# Design review: a nanobody against a DUF493 domain-containing protein

The target is a DUF493 domain-containing protein from Campylobacterales.

Target sequence: MIDLSKETLALNYPCTWIYKLVCHHEKDIKEIVVDVLKTREHSVKESKTSSKGKYKSYSLELLVHNEDDRKELYKLLSDHEHIKMII

Starting nanobody, numbered sequentially along the chain: QVQLQESGGGLVQAGGSLRLSCAASGTDISMGSGGWYRQAPGKEREFVATILSTGRTIYADSVKGRFTISRDNAKNTVYLQMNSLKPEDTAVYYCAVLIWDDDYGPRQYYYWGQGTQVTVSS

The two are predicted to dock like this:
Amino acid sequence: MIDLSKETLALNYPCTWIYKLVCHHEKDIKEIVVDVLKTREHSVKESKTSSKGKYKSYSLELLVHNEDDRKELYKLLSDHEHIKMII
Amino acid sequence: QVQLQESGGGLVQAGGSLRLSCAASGTDISMGSGGWYRQAPGKEREFVATILSTGRTIYADSVKGRFTISRDNAKNTVYLQMNSLKPEDTAVYYCAVLIWDDDYGPRQYYYWGQGTQVTVSS
Repeated sequence: MIDLSKETLALNYPCTWIYKLVCHHEKDIKEIVVDVLKTREHSVKESKTSSKGKYKSYSLELLVHNEDDRKELYKLLSDHEHIKMII
Repeated sequence: QVQLQESGGGLVQAGGSLRLSCAASGTDISMGSGGWYRQAPGKEREFVATILSTGRTIYADSVKGRFTISRDNAKNTVYLQMNSLKPEDTAVYYCAVLIWDDDYGPRQYYYWGQGTQVTVSS
């Protein structure tokens, strides 16, 4: 079992990757994701473990092209004003 | 514990078809992405296709229009239908599944099958 969160991880790019996004329940996750990704192919849906309270969690899945792409996307998502956090 | 078992490989003549299967146990593949990679002798493992948890598909340019990835959630199985096969498609094909694991900390894992040989003769 490979722990993909470690800095020594080697991935075979391009590969799929998941970002777990936390957003206020009143925000439209699809609009937020498109604001960051523009036309990139992706899928987003509410996580099974998402709370029913003020905040919801979502799984964003997409193909990432290389390590720089994966890290840059993390930063763009993390910096978005309507994304509370990335898990 | 997660296990992936590929099947359906073999020897086929150019222009022919094969259907690969990847049966998963110990995880629900509908909750993440399932995909196929391949490795020819002397080459690096390369991406072939993936199906996302929503059913959206993504293909390498070299296989677009010839290969189709699909998923049967009831059988917990990912398929790769390979049509119009070419000698260049000869490789060991590996199933890969990306799973988000909340039970052992919030992190994601790639799981790999053992591979199945596909040989396309001219």

Every structure and binding outcome here comes from computation, not from experiment.

## Candidate 1: S53R

Ser53, in the nanobody's CDR2, hydrogen-bonds to target Glu61 through both its side chain and its backbone. Binding with S53R is predicted to worsen. Arginine keeps the backbone bond and reaches target Ser59, but forms no salt bridge with Glu61, and the neighbouring binder Thr54 loses its bond to target Ser43. The long side chain probably unsettles the loop. The starting design remains the current lead.

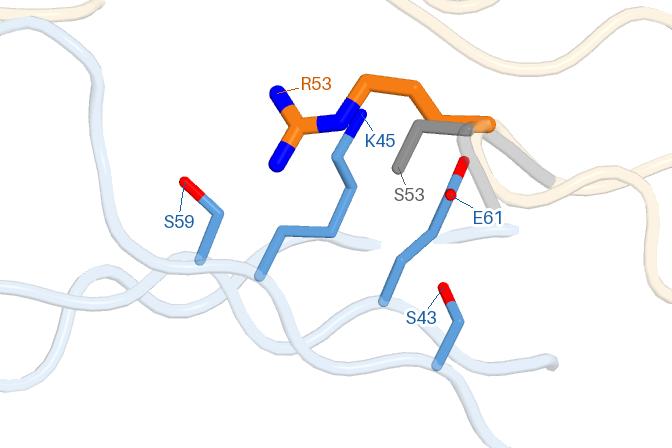
S53R beside target Ser43, Lys45, Ser59 and Glu61, with the old side chain gray, the new one orange and the target's residues blue. These views use one predicted model apiece and draw its polar contacts as dashes; the text goes by what most predictions agree on, which may be fewer bonds.

## Candidate 2: P106W

Pro106, in CDR3, rests against target Ile87. In the presence of P106W, predicted binding appears essentially unaffected. Tryptophan also covers target Ile18 and Lys20, but binder Trp100 gives up its own contact with Lys20. The new ring may just be sharing a surface that is already occupied, and it is not carried forward.

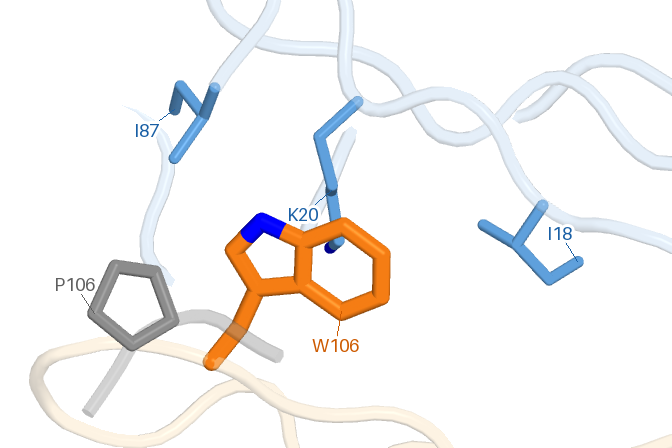
P106W with target Ile18, Lys20 and Ile87.

## Candidate 3: T50S

Thr50, in CDR2, sits against Thr16 on a target strand. The T50S variant's predicted affinity is lower than the current lead's. Serine keeps the hydroxyl but lacks the methyl group and only grazes Thr16, which suggests that threonine's close fit matters. Thr50 stays.

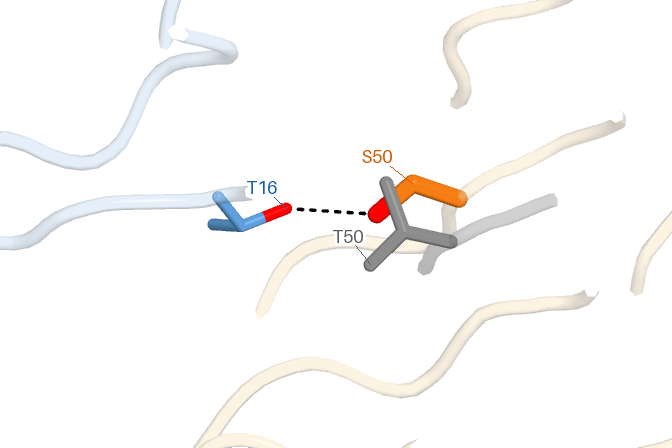
T50S with target Thr16.

## Candidate 4: R56G

Arg56, in CDR2, forms a salt bridge with target Glu41 and a hydrogen bond to the backbone of target His42. Binding with R56G is predicted to hold. Both interactions disappear, while binder Leu52 picks up contact with Glu41 and binder Ser53 bonds to target Ser43. The salt bridge seems dispensable, perhaps because pairing the charges scarcely repays the cost of taking them out of water. The current lead is unchanged.

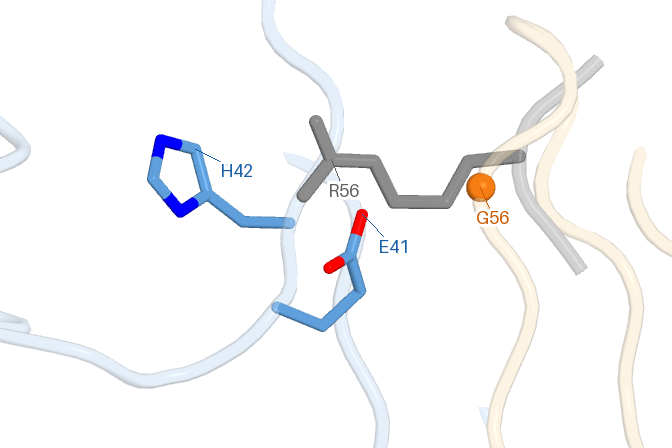
R56G with target Glu41 and His42.

## Candidate 5: R107H

Arg107, in CDR3, pairs with Asp3 near the target's N-terminus. With R107H, predicted binding appears diminished. The nanobody adopts a different pose, in which histidine only brushes target Met85. Being shorter and mostly neutral, it is a poor replacement in a salt bridge, though the changed pose makes the cause hard to isolate. Arg107 is retained.

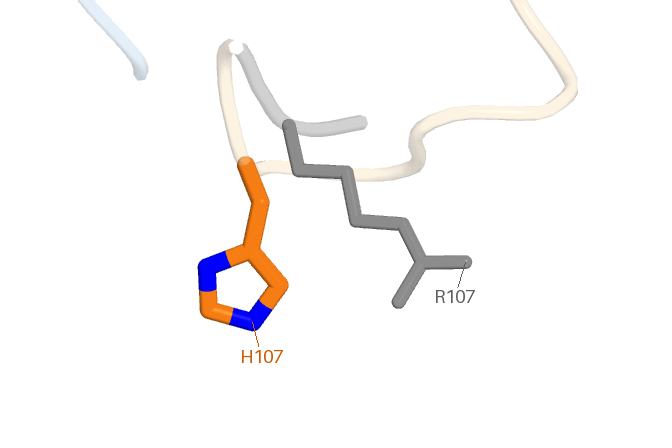
R107H, with the old binder laid onto the new pose and no target residue close enough to draw.

## Candidate 6: T54F

Thr54, in CDR2, hydrogen-bonds to target Ser43 and lies against both that residue and target Lys45. The T54F variant is expected to bind less tightly than the current lead. Phenylalanine touches the same residues but cannot supply the hydrogen bond, and binder Leu52 loses contact with Ser43. A small hydroxyl-bearing residue likely suits this polar spot better, and a new salt bridge from binder Asp102 to target Lys20 does not make up the difference. The substitution is dropped.

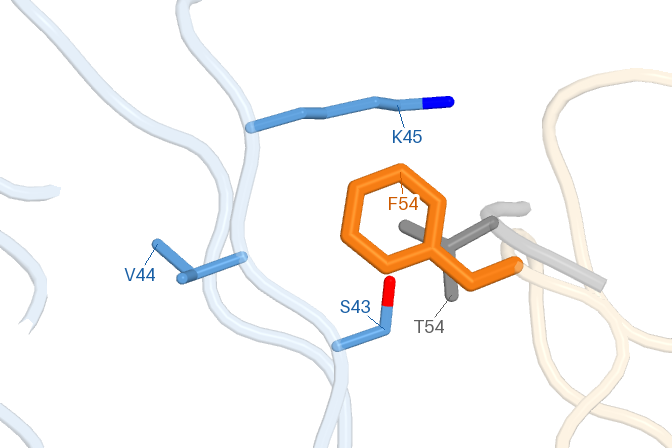
T54F with target Ser43, Val44 and Lys45.

## Candidate 7: T50Y

This candidate puts tyrosine in place of binder Thr50, which contacts target Thr16. Binding with T50Y is predicted to worsen. The nanobody docks differently, with the tyrosine against target Ile2. The ring is probably too large for the space beside Thr16, and the current lead stands.

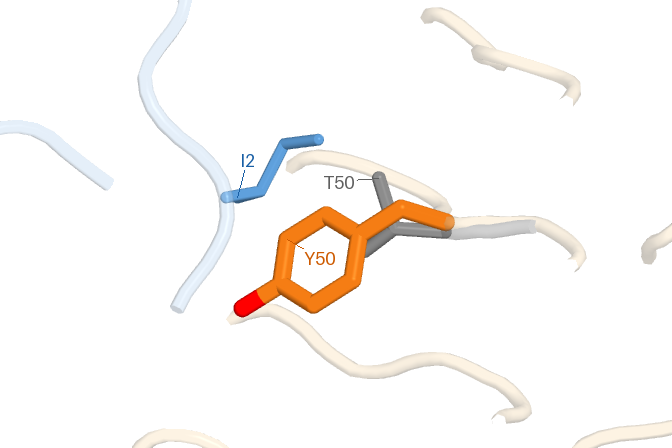
T50Y near target Ile2, with the old binder laid onto the new pose.

## Candidate 8: S53G

Glycine removes the side chain of binder Ser53, one of that residue's links to target Glu61. In the presence of S53G, modelled binding appears unaffected. The backbone hydrogen bond to Glu61 survives, so the hydroxyl seems optional. Set beside S53R, this suggests that the position mainly needs to stay small. The current lead keeps serine.

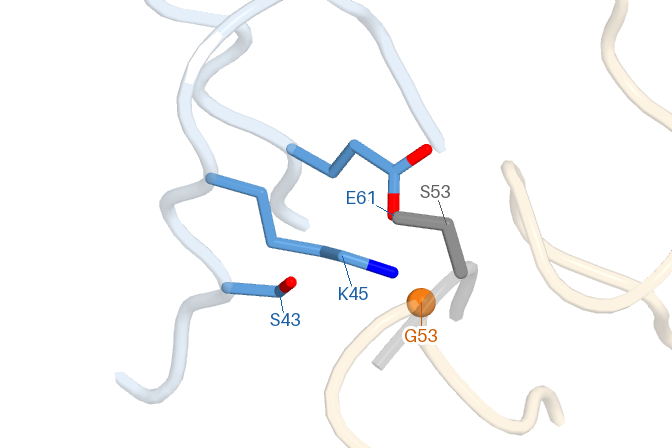
S53G with target Ser43, Lys45 and Glu61.

## Candidate 9: R56L

Leucine replaces binder Arg56, the polar partner of target Glu41 and His42. The R56L variant's predicted affinity is higher than the current lead's. Leucine nestles against both residues. CDR3 also adjusts, with the backbone of binder Asp101 bonding to target Lys20 and binder Asp102 meeting target Ser47. Since glycine merely matches arginine, the gain may come from modest nonpolar contact, from the CDR3 adjustment, or from both. This candidate becomes the current lead.

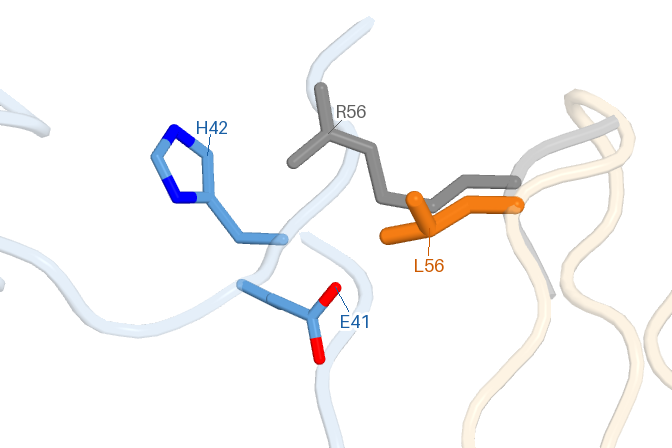
R56L with target Glu41 and His42.

## Candidate 10: S33V

Ser33, in CDR1, touches target Thr16 in the current lead. Binding with S33V is predicted to worsen sharply. The model finds no reliable placement for the nanobody, so there are no contacts to explain the loss. Valine is branched and lacks a hydroxyl, but the result shows only that it is poorly tolerated in this particular sequence. The current lead keeps Ser33.

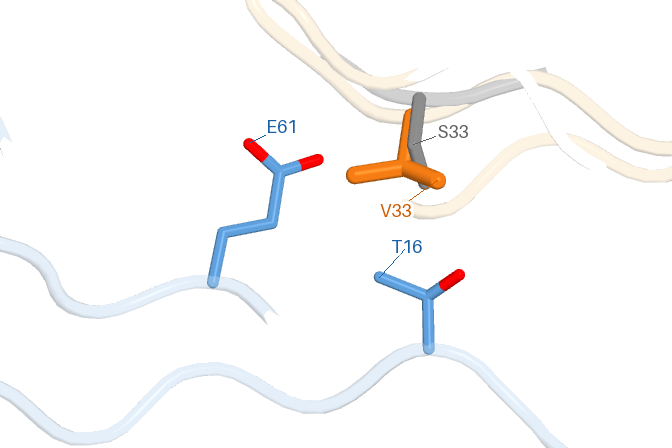
S33V near target Thr16 and Glu61, with the variant laid onto the earlier design's pose.

## Candidate 11: T50I

In the current lead, binder Thr50 hydrogen-bonds to target Thr16. With T50I, predicted binding appears diminished. Isoleucine keeps the branched shape but cannot form that bond, and it leans on target Leu63 instead. The bond from binder Asp101 to target Lys20 also goes. Together with T50S, this suggests that the site favors both threonine's shape and its hydroxyl. Thr50 stays.

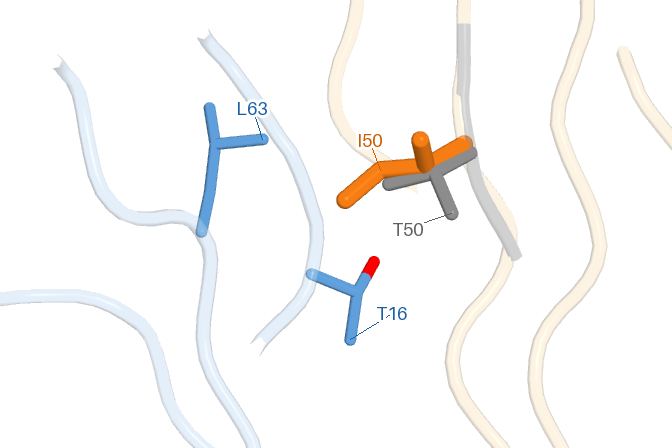
T50I with target Thr16 and Leu63.

## Candidate 12: D103Y

Asp103, in CDR3, hydrogen-bonds to target Lys20 through its backbone. The D103Y variant's computed affinity is about the same as the current lead's. The pose shifts and tyrosine finds no lasting partner. Binder Asp101 and Asp102 lose contacts, while binder Trp100 returns to Lys20. This stretch of the loop seems able to rearrange at little cost. The substitution is not kept.

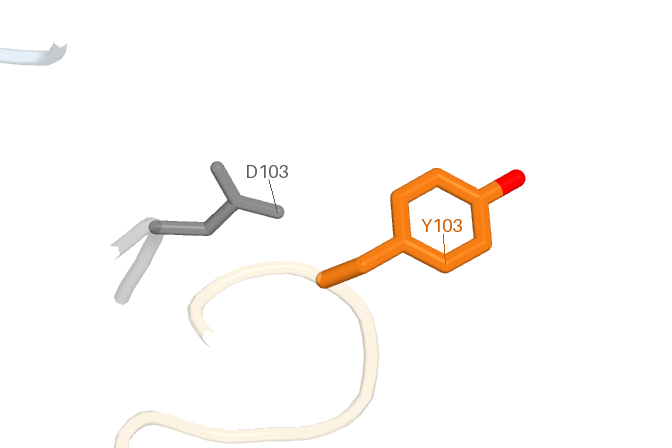
D103Y, with the old binder laid onto the new pose and no target residue close enough to draw.

## Candidate 13: T50R

Arginine takes the place of binder Thr50 and its hydrogen bond to target Thr16. Binding with T50R is predicted to worsen greatly. No dependable pose emerges. A long, charged side chain is presumably hard to accommodate in a space that also disfavors tyrosine and isoleucine. The current lead is unchanged.

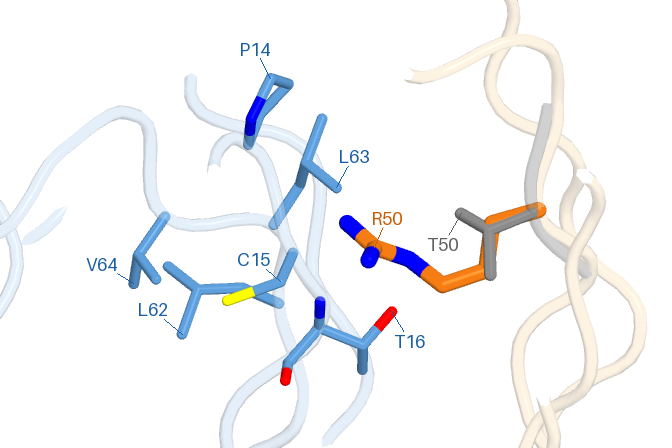
T50R near target Pro14, Cys15, Thr16, Leu62, Leu63 and Val64, with the variant laid onto the earlier design's pose.

## Candidate 14: T54N

Asparagine replaces binder Thr54, which bonds to target Ser43 and touches target Lys45. In the presence of T54N, predicted binding appears weaker. The nanobody takes another pose, with asparagine against target Ile18 and bonded to its backbone. Polarity alone seems insufficient here: like phenylalanine, asparagine fails to preserve the bond to Ser43. Thr54 is retained.

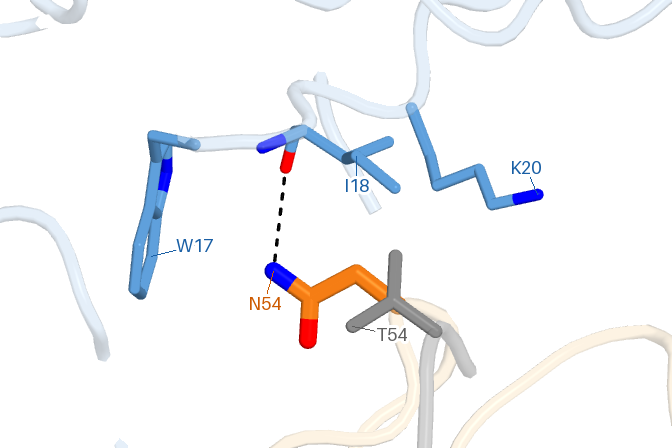
T54N near target Trp17, Ile18 and Lys20, with the old binder laid onto the new pose.

## Candidate 15: M31E and Y104F

Met31, in CDR1, lies against target Lys48, while Tyr104, in CDR3, only skims target Thr49 and Ile87. The variant carrying M31E and Y104F has a higher predicted affinity than the current lead. Glutamate forms salt bridges with target Lys45 and Lys48, and phenylalanine makes no persistent contact. In the binder's framework, Tyr37 gains a hydrogen bond to the backbone of target Asn12. Charge pairing with the lysines is a plausible explanation, but neither substitution is tested alone, so the credit cannot be assigned. Both join R56L in the current lead.

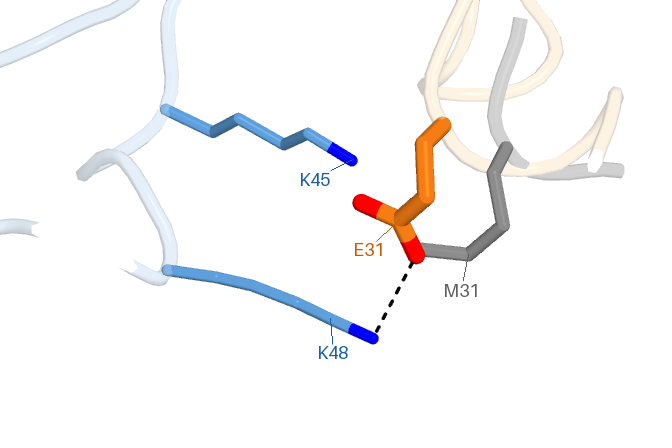
M31E with target Lys45 and Lys48.

## Candidate 16: S33V

Binder Ser33 still touches target Thr16, and valine is now tried alongside R56L, M31E and Y104F. Binding with S33V is predicted to improve. Valine fits against both Thr16 and target Glu61. Binder Tyr37 trades its bonds to the target's Asn12 and Pro14 backbone for contact with Cys15, and binder Leu52 and Ile58 gain contacts with target His42 and Glu41, respectively.

The same substitution fares far worse in candidate 10, which differs only in lacking M31E and Y104F. That pair may steady the pose enough for valine to fill the space usefully, although the contacts do not establish this. S33V is carried forward.

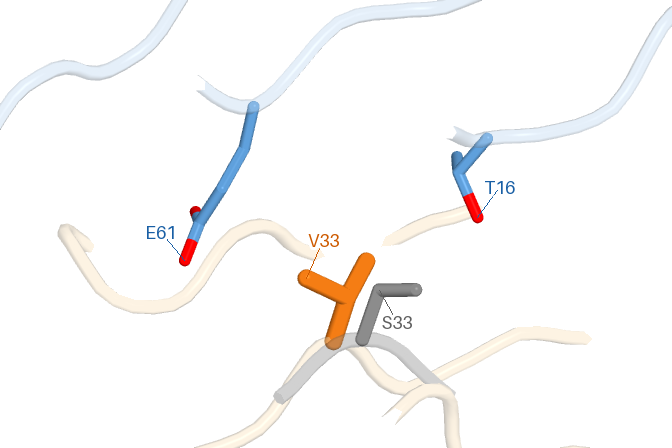
S33V with target Thr16 and Glu61.

## Candidate 17: L56T and D103S

In the current lead, binder Leu56 makes only glancing contact with target Glu41 and His42, and binder Asp103 has no stable partner. With L56T and D103S together, predicted binding appears unaffected. Threonine just reaches His42 and serine stays unengaged, while binder Arg107 and Gln108 gain contacts with target Ser5 and Leu4. Both substituted positions seem peripheral in this design, though opposing effects could cancel. Neither change is kept.

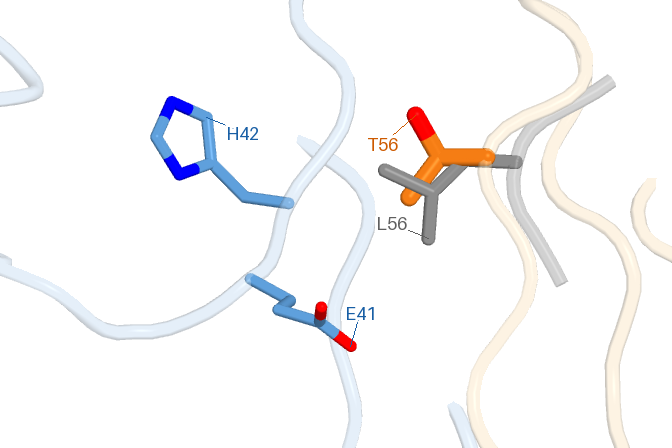
L56T with target Glu41 and His42.

## Candidate 18: S53T

Binder Ser53 now hydrogen-bonds to target Lys45 as well as Glu61, and keeps its backbone bond to Glu61. The S53T variant's predicted affinity is about level with the current lead's. Threonine preserves the bonds to Glu61 and touches both residues, but loses the bond to Lys45. The exchange looks even, consistent with a position that accepts small side chains. Serine stays.

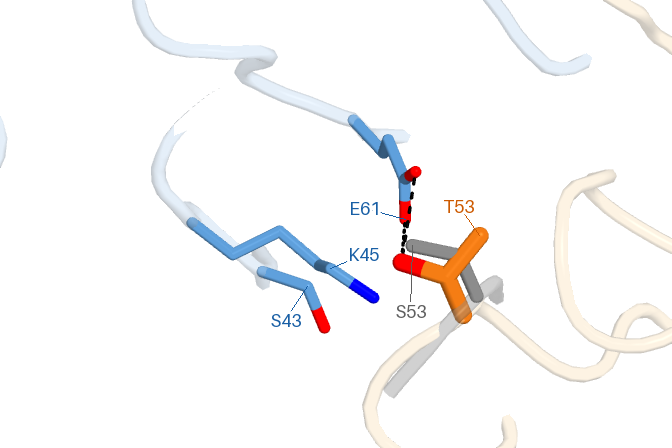
S53T with target Ser43, Lys45 and Glu61.

## The final design

The best design overall is candidate 16, which carries M31E, S33V, R56L and Y104F. It is predicted to bind far better than the starting nanobody, and its interface is modelled with confidence.

Final sequence: QVQLQESGGGLVQAGGSLRLSCAASGTDISEGVGGWYRQAPGKEREFVATILSTGLTIYADSVKGRFTISRDNAKNTVYLQMNSLKPEDTAVYYCAVLIWDDDFGPRQYYYWGQGTQVTVSS

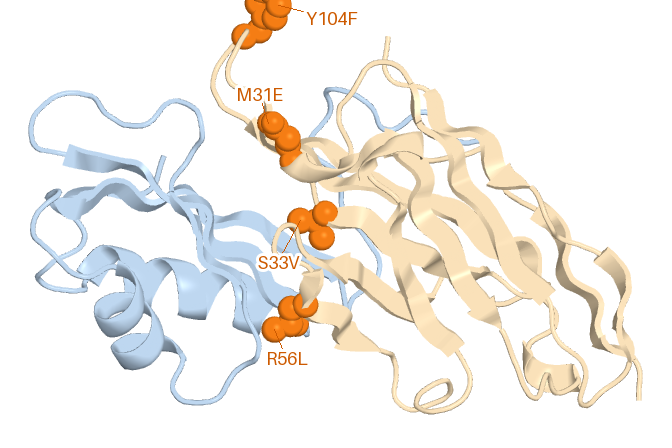
The whole final complex, with the target pale blue, the binder pale orange and the side chains that differ from the start shown as orange spheres.

## What the predictions favor against this target

The interface centers on the target strand running from Thr16 to Lys20. Binder Leu98 and Trp100 cover it with large nonpolar side chains, Gln108 and Tyr110 hydrogen-bond to its backbone, and Phe47 lies over nearby target Pro14 and Leu63. These binder residues are never substituted, so their importance is inferred from contacts alone.

Beside target Thr16, the predictions favor threonine at binder position 50 over serine, isoleucine, tyrosine and especially arginine. Valine at binder position 33 is favored only with M31E and Y104F present, so a substitution that fails can be worth revisiting after other changes.

Along target Ser43, Lys45 and Glu61, they favor compact CDR2 residues: glycine, serine or threonine at position 53, with the backbone bonded to Glu61, and threonine at 54, bonded to Ser43. Glutamate at binder position 31 complements target Lys48, though its predicted benefit is seen only together with Y104F. Target Glu41 does not appear to need a salt bridge, and leucine is favored over arginine at binder position 56.

The changes to avoid are those that crowd binder positions 50 and 53, or replace Thr54 with phenylalanine or asparagine. R107H is also disfavored in the starting design, and extra aromatic bulk at CDR3 positions 103 and 106 brings no predicted gain.